A helical minibinder on a bacterial acetyltransferase: working through the interface side chain by side chain

The difficulty with this site is that it asks for several kinds of chemistry at once. One end is rich in arginine, the middle is lined with aromatic rings, and the far end mixes small, polar loop residues with a phenylalanine and a lysine. A binder laying one long helix across all of that has to change character along its length.

The target is an acetyltransferase from bacteria. Both the structures and the verdicts on binding below come from computational prediction, not from experiment.

Target sequence: MTEREKMIQGLLYDPMDKELIKGRLNARALLRKIEEIPQDKERQRRHLFKELFAETGERFYIENSFKCDYGYNIYWGEDAYANFGCTILDVAPVHIGENVMLAPSVMIMTATHPLEAKARNSGKEYAKPITIGDNVWIGAGAIVNPGVTIGENSVIGSGAVVTKDVVPNVFAAGNPCRVIKSIAN

Starting binder sequence: GDDDDDDSFMFKIFQKMLQWMRTFSEEFMDIAPDNKKLKELLQELKEAADEMQEELKKNGGKPSPKLRELARQFQPLYQEFVAVLAAS

Structure prediction before any mutation:
């Protein structure tokens, strides 16, 4: 198995692998180009985002200072929006549904490290995939931890740290994030 | 063309953001960190969102110059809220 295959499958992998380094450099180069395009040139920006990401809808909008590791592990649904300064560490797949809205400075982090110090210090890493359901709104500054699924139609409060799955149709918030109430849909 | 479709899409995003802020601001106030500045900013954001909703309603759900100005004033307030939240 290649290191990229190990990485995407959630196995321990070597982040210093040459293919993986090249993937991260490619993502950085594309994101730098996007930052240089005037924000009213949306067709040009969208074209580069489509080159960066594994999948997008026809219509989406991502504000400047977006950051990711690879891009090619991020799958966006139709009508997606991400506000300023969002970060997606897409070491494992990140699937984002339709009509998802990310408020400023949302962090979606698939990468993690072994808890044991010897394993952690080996220089090897692994990741757990994240799934964001349709019509989810994630509030400003929220952090979504590795392996989390956020169910459809749910709202994540600003500043939440989402450490476990969130059921559909709820408002959830806090650190650690917990269900506060159900949302009528 | 494409520019018209993008303007319509962005306005729909703005309306959803506005509705979200108005609907959940009070629930977030109850659980927000005990930080005076953060709670002051959240109250200011709620008041700004309410003002924008009133302007939107007066204009039949359509953009207006006053709504654009209110939205312009809202953006730095929201950015300050995010910064204070991150530091708390």
């Amino acid at each position: 198995m290649t290191e990229r295959e190990k990485m995407i499958q959630g196995l321990l992998y070597d982040p210093m692998d040459k293919e993986l380094i090249k993937g991260r450099l490619n993502a950085r180069a594309l994101l730098r180009k996007i930052e240089e395009i005037p924000q009213d040139k949306e067709r040009q920006r969208r074209h580069l985002f489509k080159e960066l990401f594994a999948e997008t809808g026809e219509r989406f909008y991502i504000e400047n200072s977006f950051k990711c590791d690879y891009g090619y592990n991020i799958y966006w649904g139709e009508d997606a929006y991400a506000n300023f300064g969002c970060t997606i560490l897409d070491v494992a797949p990140v699937h984002i549904g339709e009509n998802v809205m990310l408020a400023p400075s949302v962090m979606i982090m698939t990468a993690t490290h072994p808890l044991e110090a010897k394993a952690r210090n080996s220089g090897k890493e692994y990741a757990k995939p994240i799934t964001i359901g349709d019509n989810v709104w994630i509030g400003a500054g929220a952090i979504v931890n590795p392996g989390v699924t956020i169910g459809e139609n749910s709202v994540i409060g600003s500043g939440a740290v989402v450490t476990k799955d969130v059921v559909p149709n709820v408002f959830a918030a806090g650190n650690p994030c917990r269900v506060i109430k159900s949302i009528a849909n | 063309g494409d520019d018209d479709d993008d303007d319509s899409f962005m306005f729909k995003i703005f309306q959803k953001m506005l509705q979200w802020m108005r609907t959940f601001s009070e629930e977030f106030m109850d659980i927000a960190p005990d930080n005076k500045k953060l709670k002051e900013l959240l109250q200011e954001l709620k008041e700004a969102a309410d003002e924008m909703q009133e302007e939107l309603k007066k204009n039949g759900g359509k953009p207006s110059p006053k709504l654009r100005e209110l939205a312009r004033q809202f953006q730095p307030l929201y950015q300050e809220f995010v910064a204070v939240l991150a530091a708390s």

In the starting model, the binder's helix 1 did most of the work. Its first turns put Asp2, Asp5 and Asp6 near the target's Arg43, Arg59 and Arg46. Phe9, Met10, Ile13, Met17 and Trp20 followed along the target's aromatic stretch, from Phe60 to Trp137. Phe24, Glu27 and Phe28 reached target residues Phe171, Lys181 and Ser158. Helix 3 added a smaller patch around the target's Pro104 and Ser158. Each round below changed the best design so far, which I call the reference.

1. The first round put leucine in place of Phe9 and methionine in place of Trp20, both on helix 1. If I had to sum up the pair in a word, it'd be worse, as predicted binding goes, so the reference stayed put. Phe9 had been lying against the target's Arg59, Phe60 and Asp79, and Trp20 against Trp137, Gly139 and Val155. Neither replacement was placed with confidence in the model. My inference is that losing two aromatic rings cost contact surface, though the round can't say which loss mattered more.

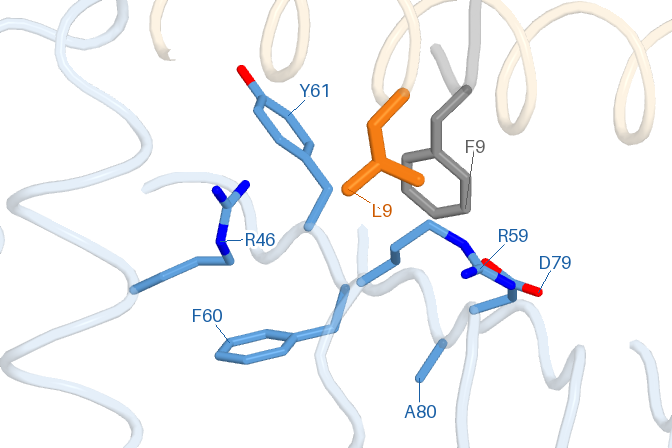
Leucine in place of Phe9, with the old side chain in gray, the new one in orange and target residues including Arg59, Phe60 and Asp79 in blue. Here and below, any dashes link polar atoms that lie close in one sampled model; only those that persist from model to model count as bonds in the text.

2. Here a single mutation was examined, leucine in place of Ala86, near the end of helix 3. Predicted binding was enhanced by it, and it was carried into the reference. Ala86 had made no lasting contact with the target, while Leu86 rested against the target's Ser105. Nearby, the binder's Leu85 picked up Ala140 as Tyr78 let go of it. The likely reason is simple size: a longer nonpolar side chain could cover surface that alanine could not.

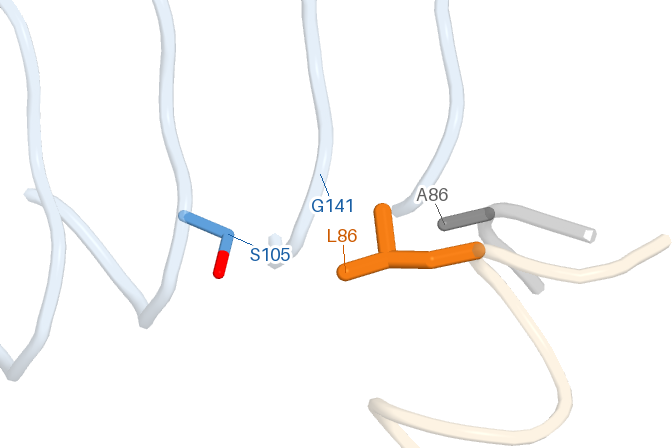
Leucine in place of Ala86, shown with target residues Ser105 and Gly141.

3. Next came valine in place of Phe9, glutamine in place of Leu85 and glutamate in place of Leu86. With all three introduced into the reference, predicted binding was weakened badly, and they were dropped. Phe9 had been touching the target's Arg59, Phe60, Tyr61 and Asp79; Leu85 had covered Ala140, Ser158 and Gly159; Leu86 had sat on Ser105. The model could not settle any of the three new side chains. Swapping nonpolar bulk for smaller or polar groups at both ends of the interface probably hurt, but the shares can't be separated.

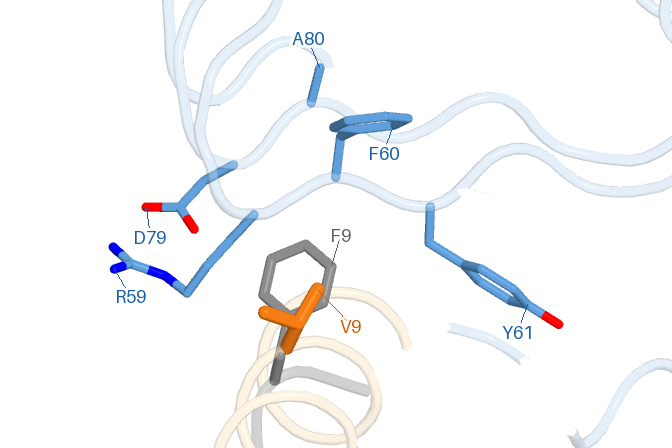
Valine in place of Phe9, shown with target residues Arg59, Phe60, Tyr61 and Asp79.

4. This round combined glutamine in place of Ser8, arginine in place of Phe9 and valine in place of Met21, all on helix 1. With them, the binder appeared to bind the target much less tightly in the predictions, and the reference was unchanged. Ser8 and Met21 had no steady contact to lose, whereas Phe9 had its four target neighbors. None of the new side chains got a reliable position. A plausible reason is that Arg9 brought positive charge up to the target's own Arg59, though the other two mutations weren't tested apart from it.

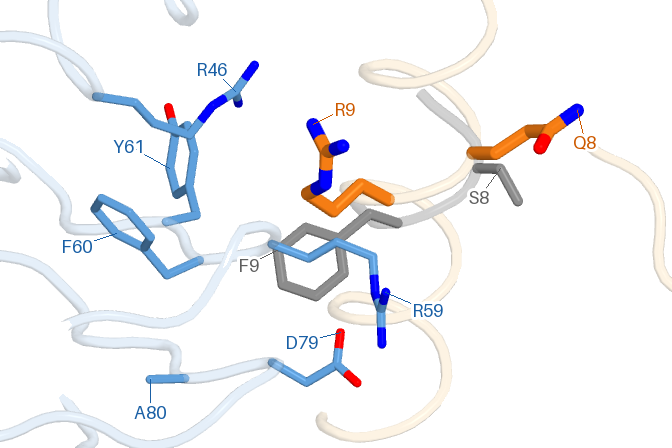
Arginine in place of Phe9 and glutamine in place of Ser8, shown with target residues including Arg46, Arg59, Phe60 and Asp79.

5. Three more helix 1 mutations followed: glutamate in place of Asp2, lysine in place of Met10 and tyrosine in place of Phe28. If I had to sum up the set in a word, it'd be better, again as a prediction, and all three were carried forward. Glu2 formed salt bridges with the target's Arg43 and Arg46, where Asp2 had paired only with Arg43. Lys10 gave up Tyr81 but hydrogen-bonded to Tyr61 while still resting on it. Tyr28 touched Gly157, Ser158 and Phe171, and its side chain hydrogen-bonded to the backbone of Ser158. Added polar pairing that kept nonpolar contact may explain the gain, with no one mutation singled out.

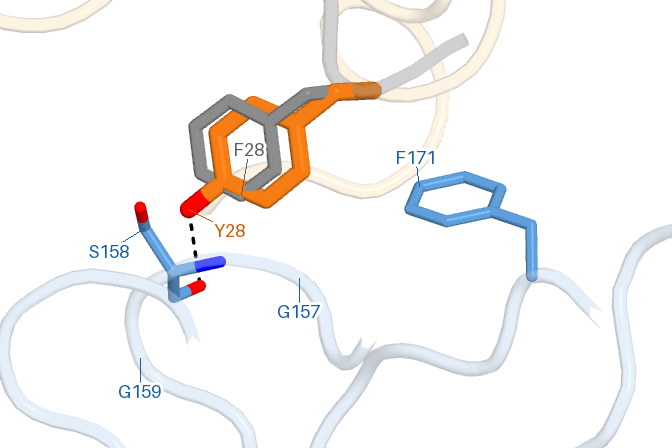
Tyrosine in place of Phe28, shown with target residues Gly157, Ser158, Gly159 and Phe171.

6. Here valine in place of Lys10 and phenylalanine in place of Ile13 were examined, one helical turn apart. Predicted binding was diminished by the pair, and neither was kept. Val10 still leaned on the target's Tyr61 but lost the hydrogen bond that Lys10 had made. Phe13 held on to Tyr81 and Met101 and added Asp79, so its contacts showed no obvious fault. The lost polar partner at position 10 is the likelier cause, but that is only an inference.

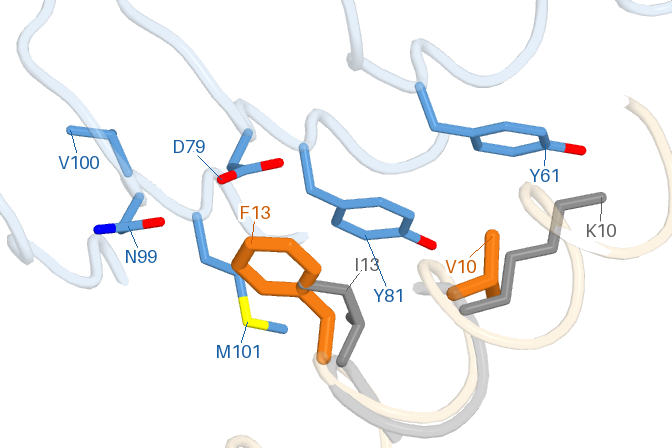
Phenylalanine in place of Ile13 and valine in place of Lys10, shown with target residues including Tyr61, Asp79, Tyr81 and Met101.

7. Leucine in place of Asp6 and valine in place of Leu86 were then introduced into the reference, one near the start of helix 1 and the other on helix 3. Predicted binding was left essentially unchanged, and the reference stayed as it was. Asp6 had a salt bridge with the target's Arg46; Leu6 lay against Glu42 instead. Val86, shorter than Leu86, only grazed Ser105 and Gly141. Perhaps small gains and losses cancelled, but the contacts don't settle it.

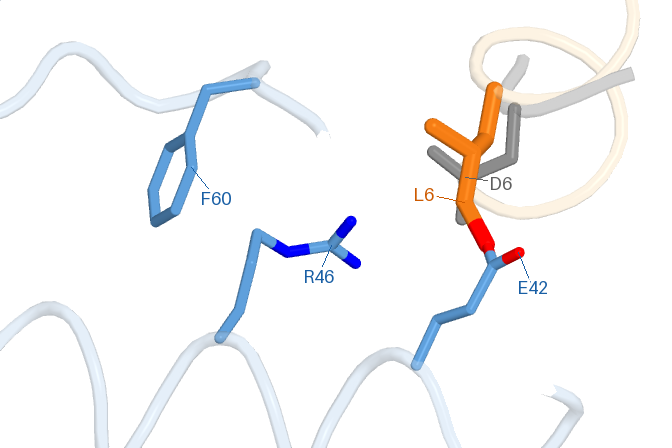
Leucine in place of Asp6, shown with target residues Glu42, Arg46 and Phe60.

8. This round took methionine in place of Trp20, methionine in place of Val82 and asparagine in place of Leu85. With these, the binder was predicted to bind the target far less tightly, and they were discarded. Trp20 had covered the target's Trp137, Val82 had touched Pro104, and Leu85 had reached Ala140, Ser158 and Gly159. All three replacements were left without a dependable placement. Polar Asn85 was probably a poor stand-in for leucine in that contact, though the three effects are tangled together.

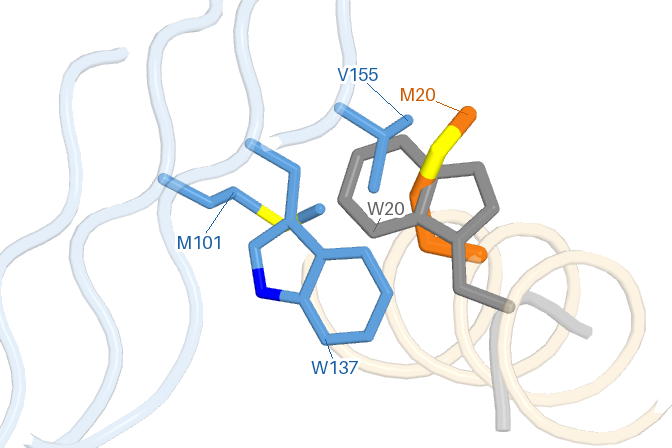
Methionine in place of Trp20, shown with target residues Met101, Trp137 and Val155.

9. Lysine in place of Glu2, methionine in place of Phe9 and phenylalanine in place of Tyr28 came next. If I had to sum up the trio in a word, it'd be worse by prediction, and the reference held. Glu2 had bridged the target's Arg43 and Arg46, while Lys2 put like charge beside Arg43. Met9 kept Arg59 and Phe60 but not Tyr61 or Asp79. Phe28 only brushed Ser158 and Phe171 and had no hydrogen bond. The charge reversal at position 2 is a reasonable suspect, but not the only one.

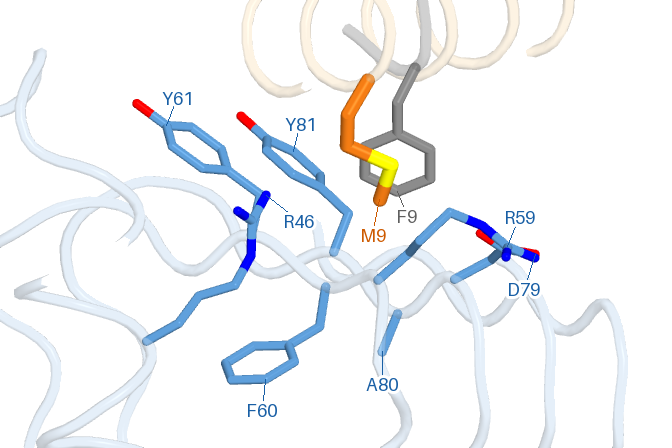
Methionine in place of Phe9, shown with target residues including Arg59, Phe60, Tyr61 and Asp79.

10. Here glutamate in place of Trp20 was examined alone, midway along helix 1. Predicted binding was strongly diminished by it, and Trp20 was retained. Both side chains touched the target's Trp137, so the direct contact doesn't explain so large a drop. Around it, the binder's Phe24 let go of Ile183 and shifted onto Gly157 and Ser158, Tyr28 lost Gly157, and Met17 replaced Ile13 on Met101. The neighbors evidently rearranged, but why that should cost so much is not clear from the contacts.

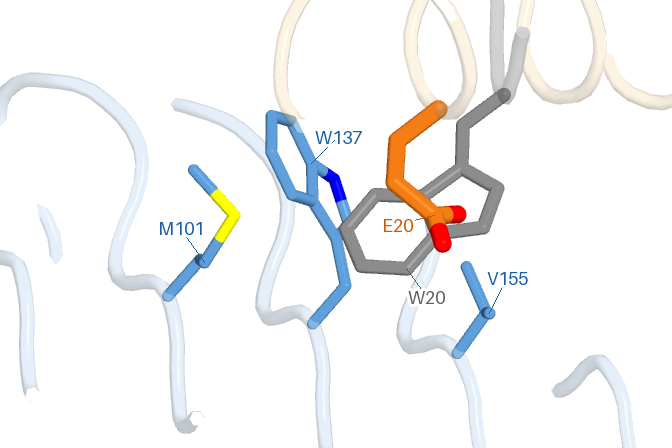
Glutamate in place of Trp20, shown with target residues Met101, Trp137 and Val155.

11. Methionine in place of Phe24, one turn further along helix 1, was introduced into the reference by itself. Predicted binding was weakened, so Phe24 stayed. It had been seated against the target's Val155, Phe171 and Ile183, and Met24 kept only a glancing touch on Val155. The binder's Ile31 gained Phe171, which did not make up the difference. In this setting, losing the broad aromatic ring probably cost too much contact.

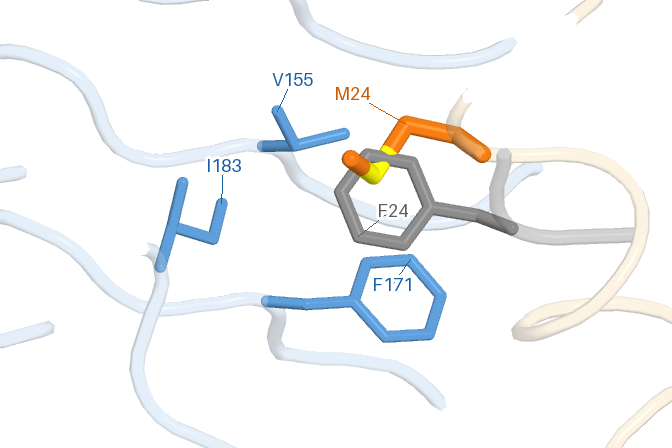
Methionine in place of Phe24, shown with target residues Val155, Phe171 and Ile183.

12. This round paired isoleucine in place of Lys10 with glutamate in place of Trp20. With both, the binder appeared to bind the target much less tightly in the predictions, and neither was carried forward. Lys10 had a hydrogen bond to the target's Tyr61, and Trp20 had its contact with Trp137. Neither new side chain had a trustworthy position in the model. Ile10 cannot form a side-chain hydrogen bond, which may have contributed, but Glu20 had already fared badly alone in this reference.

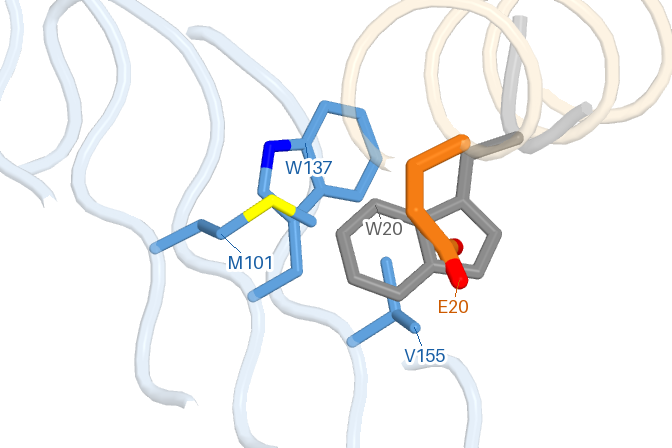
Glutamate in place of Trp20, shown with target residues Met101, Trp137 and Val155.

13. Alanine in place of Met17, in the middle of helix 1, was tried alone. If I had to sum it up in a word, it'd be worse, and by a wide margin in the predictions; Met17 was kept. It had rested on the target's Trp137, whereas Ala17 merely skimmed Met101. The binder's Phe9 lost Tyr61 and Phe24 lost Phe171, while Gln19 moved onto Trp137. The likeliest reason is that alanine was too small to fill the space with its neighbors as they were.

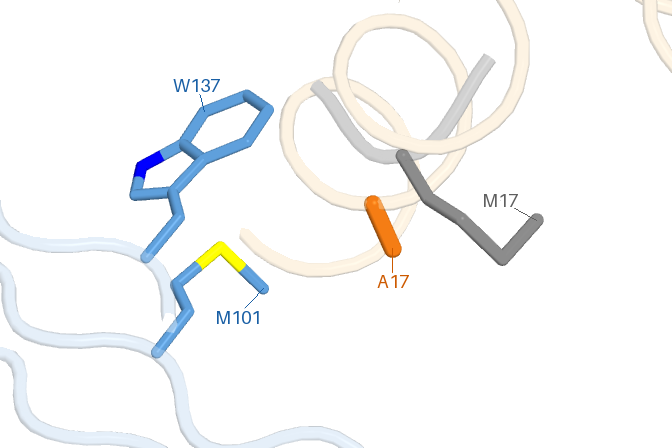
Alanine in place of Met17, shown with target residues Met101 and Trp137.

14. Here valine in place of Asp6 and glutamine in place of Ser8 were examined, both early in helix 1. Predicted binding was enhanced by the pair, which joined the reference. Asp6 gave up its salt bridge with the target's Arg46, and Val6 settled against Glu42 and Tyr61. Gln8, like Ser8, had no steady contact. Elsewhere, Phe9 gained Tyr81, Lys10 gained a salt bridge with Glu63, and Glu27 gained Ile180. Nonpolar contact with Tyr61 may have been worth more than the lost charge pair, but Gln8 was not tested separately.

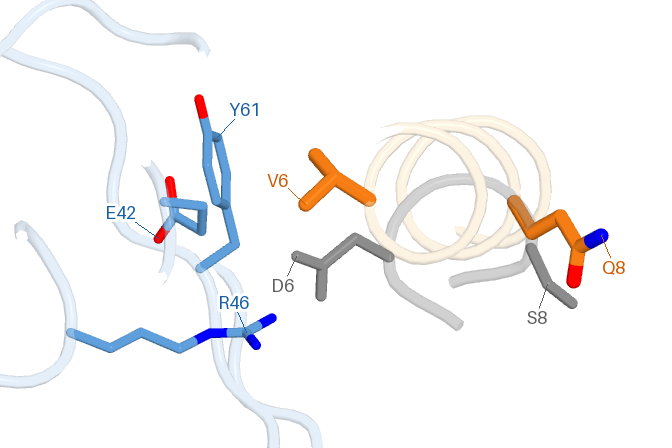
Valine in place of Asp6 and glutamine in place of Ser8, shown with target residues Glu42, Arg46 and Tyr61.

15. Lysine in place of Phe9 was introduced into the reference on its own. Predicted binding was weakened, and Phe9 stayed. It had been in contact with the target's Tyr61, Asp79 and Tyr81; Lys9 lay along Arg59 instead. The binder's Val6 also lost Tyr61, and Lys10 lost its salt bridge with Glu63. Giving up a ring among aromatic neighbors for a positive charge beside an arginine is the probable reason.

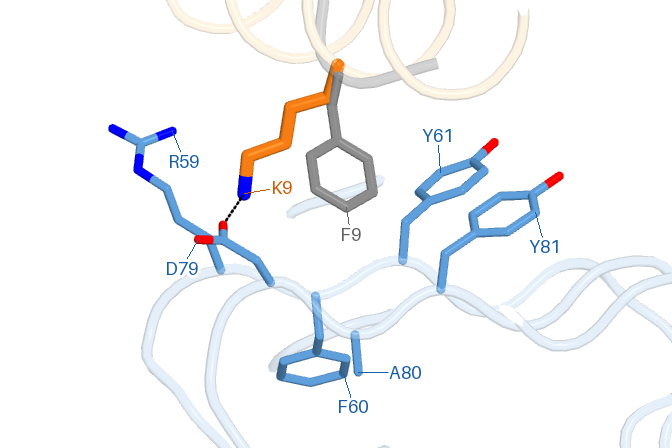
Lysine in place of Phe9, shown with target residues including Arg59, Tyr61, Asp79 and Tyr81.

16. This round combined phenylalanine in place of Ile13 with alanine in place of Met17, neighbors one turn apart on helix 1. With both, the binder appeared to bind the target more tightly, as modelled, and the pair was carried forward. Phe13 kept the target's Tyr81 and Met101 and added Ala103 and Trp137. Ala17 only grazed Trp137, but in this reference Met17 had done no more. Asp5 also gained a salt bridge with Arg46. Perhaps the larger Phe13 filled room left by the smaller Ala17, which would fit Ala17 having failed alone.

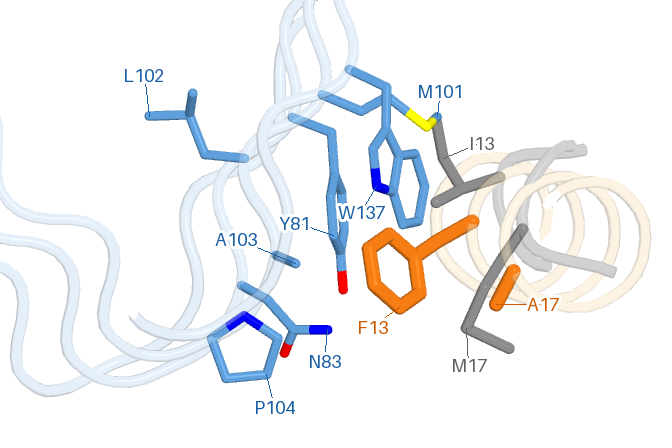
Phenylalanine in place of Ile13 and alanine in place of Met17, shown with target residues including Tyr81, Met101, Ala103 and Trp137.

17. The last round put glutamate in place of Trp20, leucine in place of Thr23 and methionine in place of Phe24. If I had to sum up the three in a word, it'd be better, as a prediction, and they entered the reference. Glu20 hydrogen-bonded to the target's Trp137 and Ser158, including the Ser158 backbone, and touched Val155 and Gly157. Leu23 covered Val155 and Phe171, where Thr23 had barely met Lys181. Met24 moved onto Gly157, Ser158 and Phe171. One inference is that Leu23 took over nonpolar contact given up at position 24, leaving Glu20 to serve the polar loop.

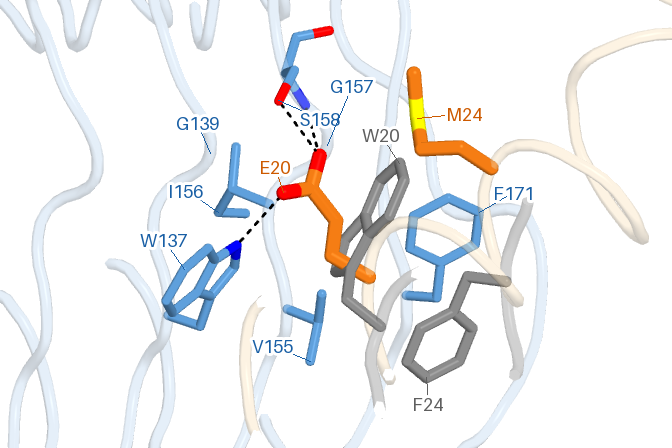
Glutamate in place of Trp20 and methionine in place of Phe24, shown with target residues including Trp137, Val155, Ser158 and Phe171.

The design from round 17 was the overall best, predicted to bind far better than the starting one.

Final binder sequence: GEDDDVDQFKFKFFQKALQEMRLMSEEYMDIAPDNKKLKELLQELKEAADEMQEELKKNGGKPSPKLRELARQFQPLYQEFVAVLLAS

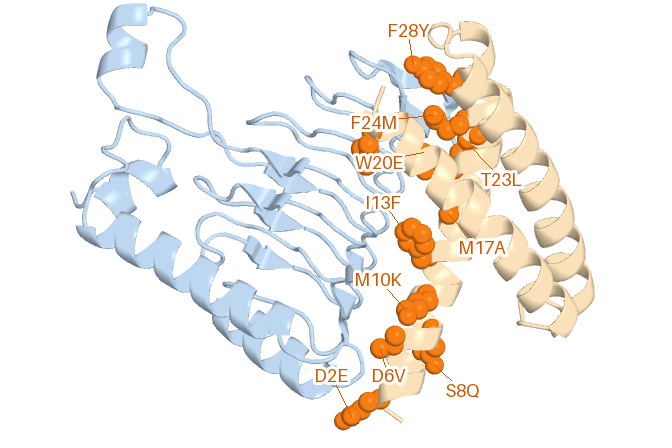
The whole final complex, with the target in pale blue, the binder in pale orange and the side chains that differ from the start as orange spheres.

So what does this target want from a binder? The predictions favor a helix that changes character as it crosses the site. At its start, they favor negative charge facing the target's Arg43, Arg46 and Arg59, as with Glu2 and Asp5. Position 6 could swap its charge for a small nonpolar side chain near Tyr61.

Position 9 gave the steadiest lesson: keep phenylalanine. Leucine, valine, arginine, methionine and lysine all came with poorer predictions, and lysine did so alone. Position 10 seems to favor lysine beside Tyr61, though valine and isoleucine were tried only in company.

The middle depends on context. Phe13 with Ala17 was favored, while Ala17 alone was not. Likewise, Glu20 and Met24 each did poorly alone in an earlier reference, yet were favored together with Leu23 once positions 13 and 17 had changed. These are best treated as sets, not as single swaps.

Toward the far end, Tyr28 looks suitable against Phe171 and its neighboring loops, and Glu27 pairs with the target's Lys181. On helix 3, the predictions favor nonpolar side chains at 85 and 86. Leu86 helped on its own, and polar replacements at either position appeared only in rounds that did much worse. What to avoid, then, is positive charge facing the arginines, loss of the ring at position 9, and shrinking a central side chain without refilling the space.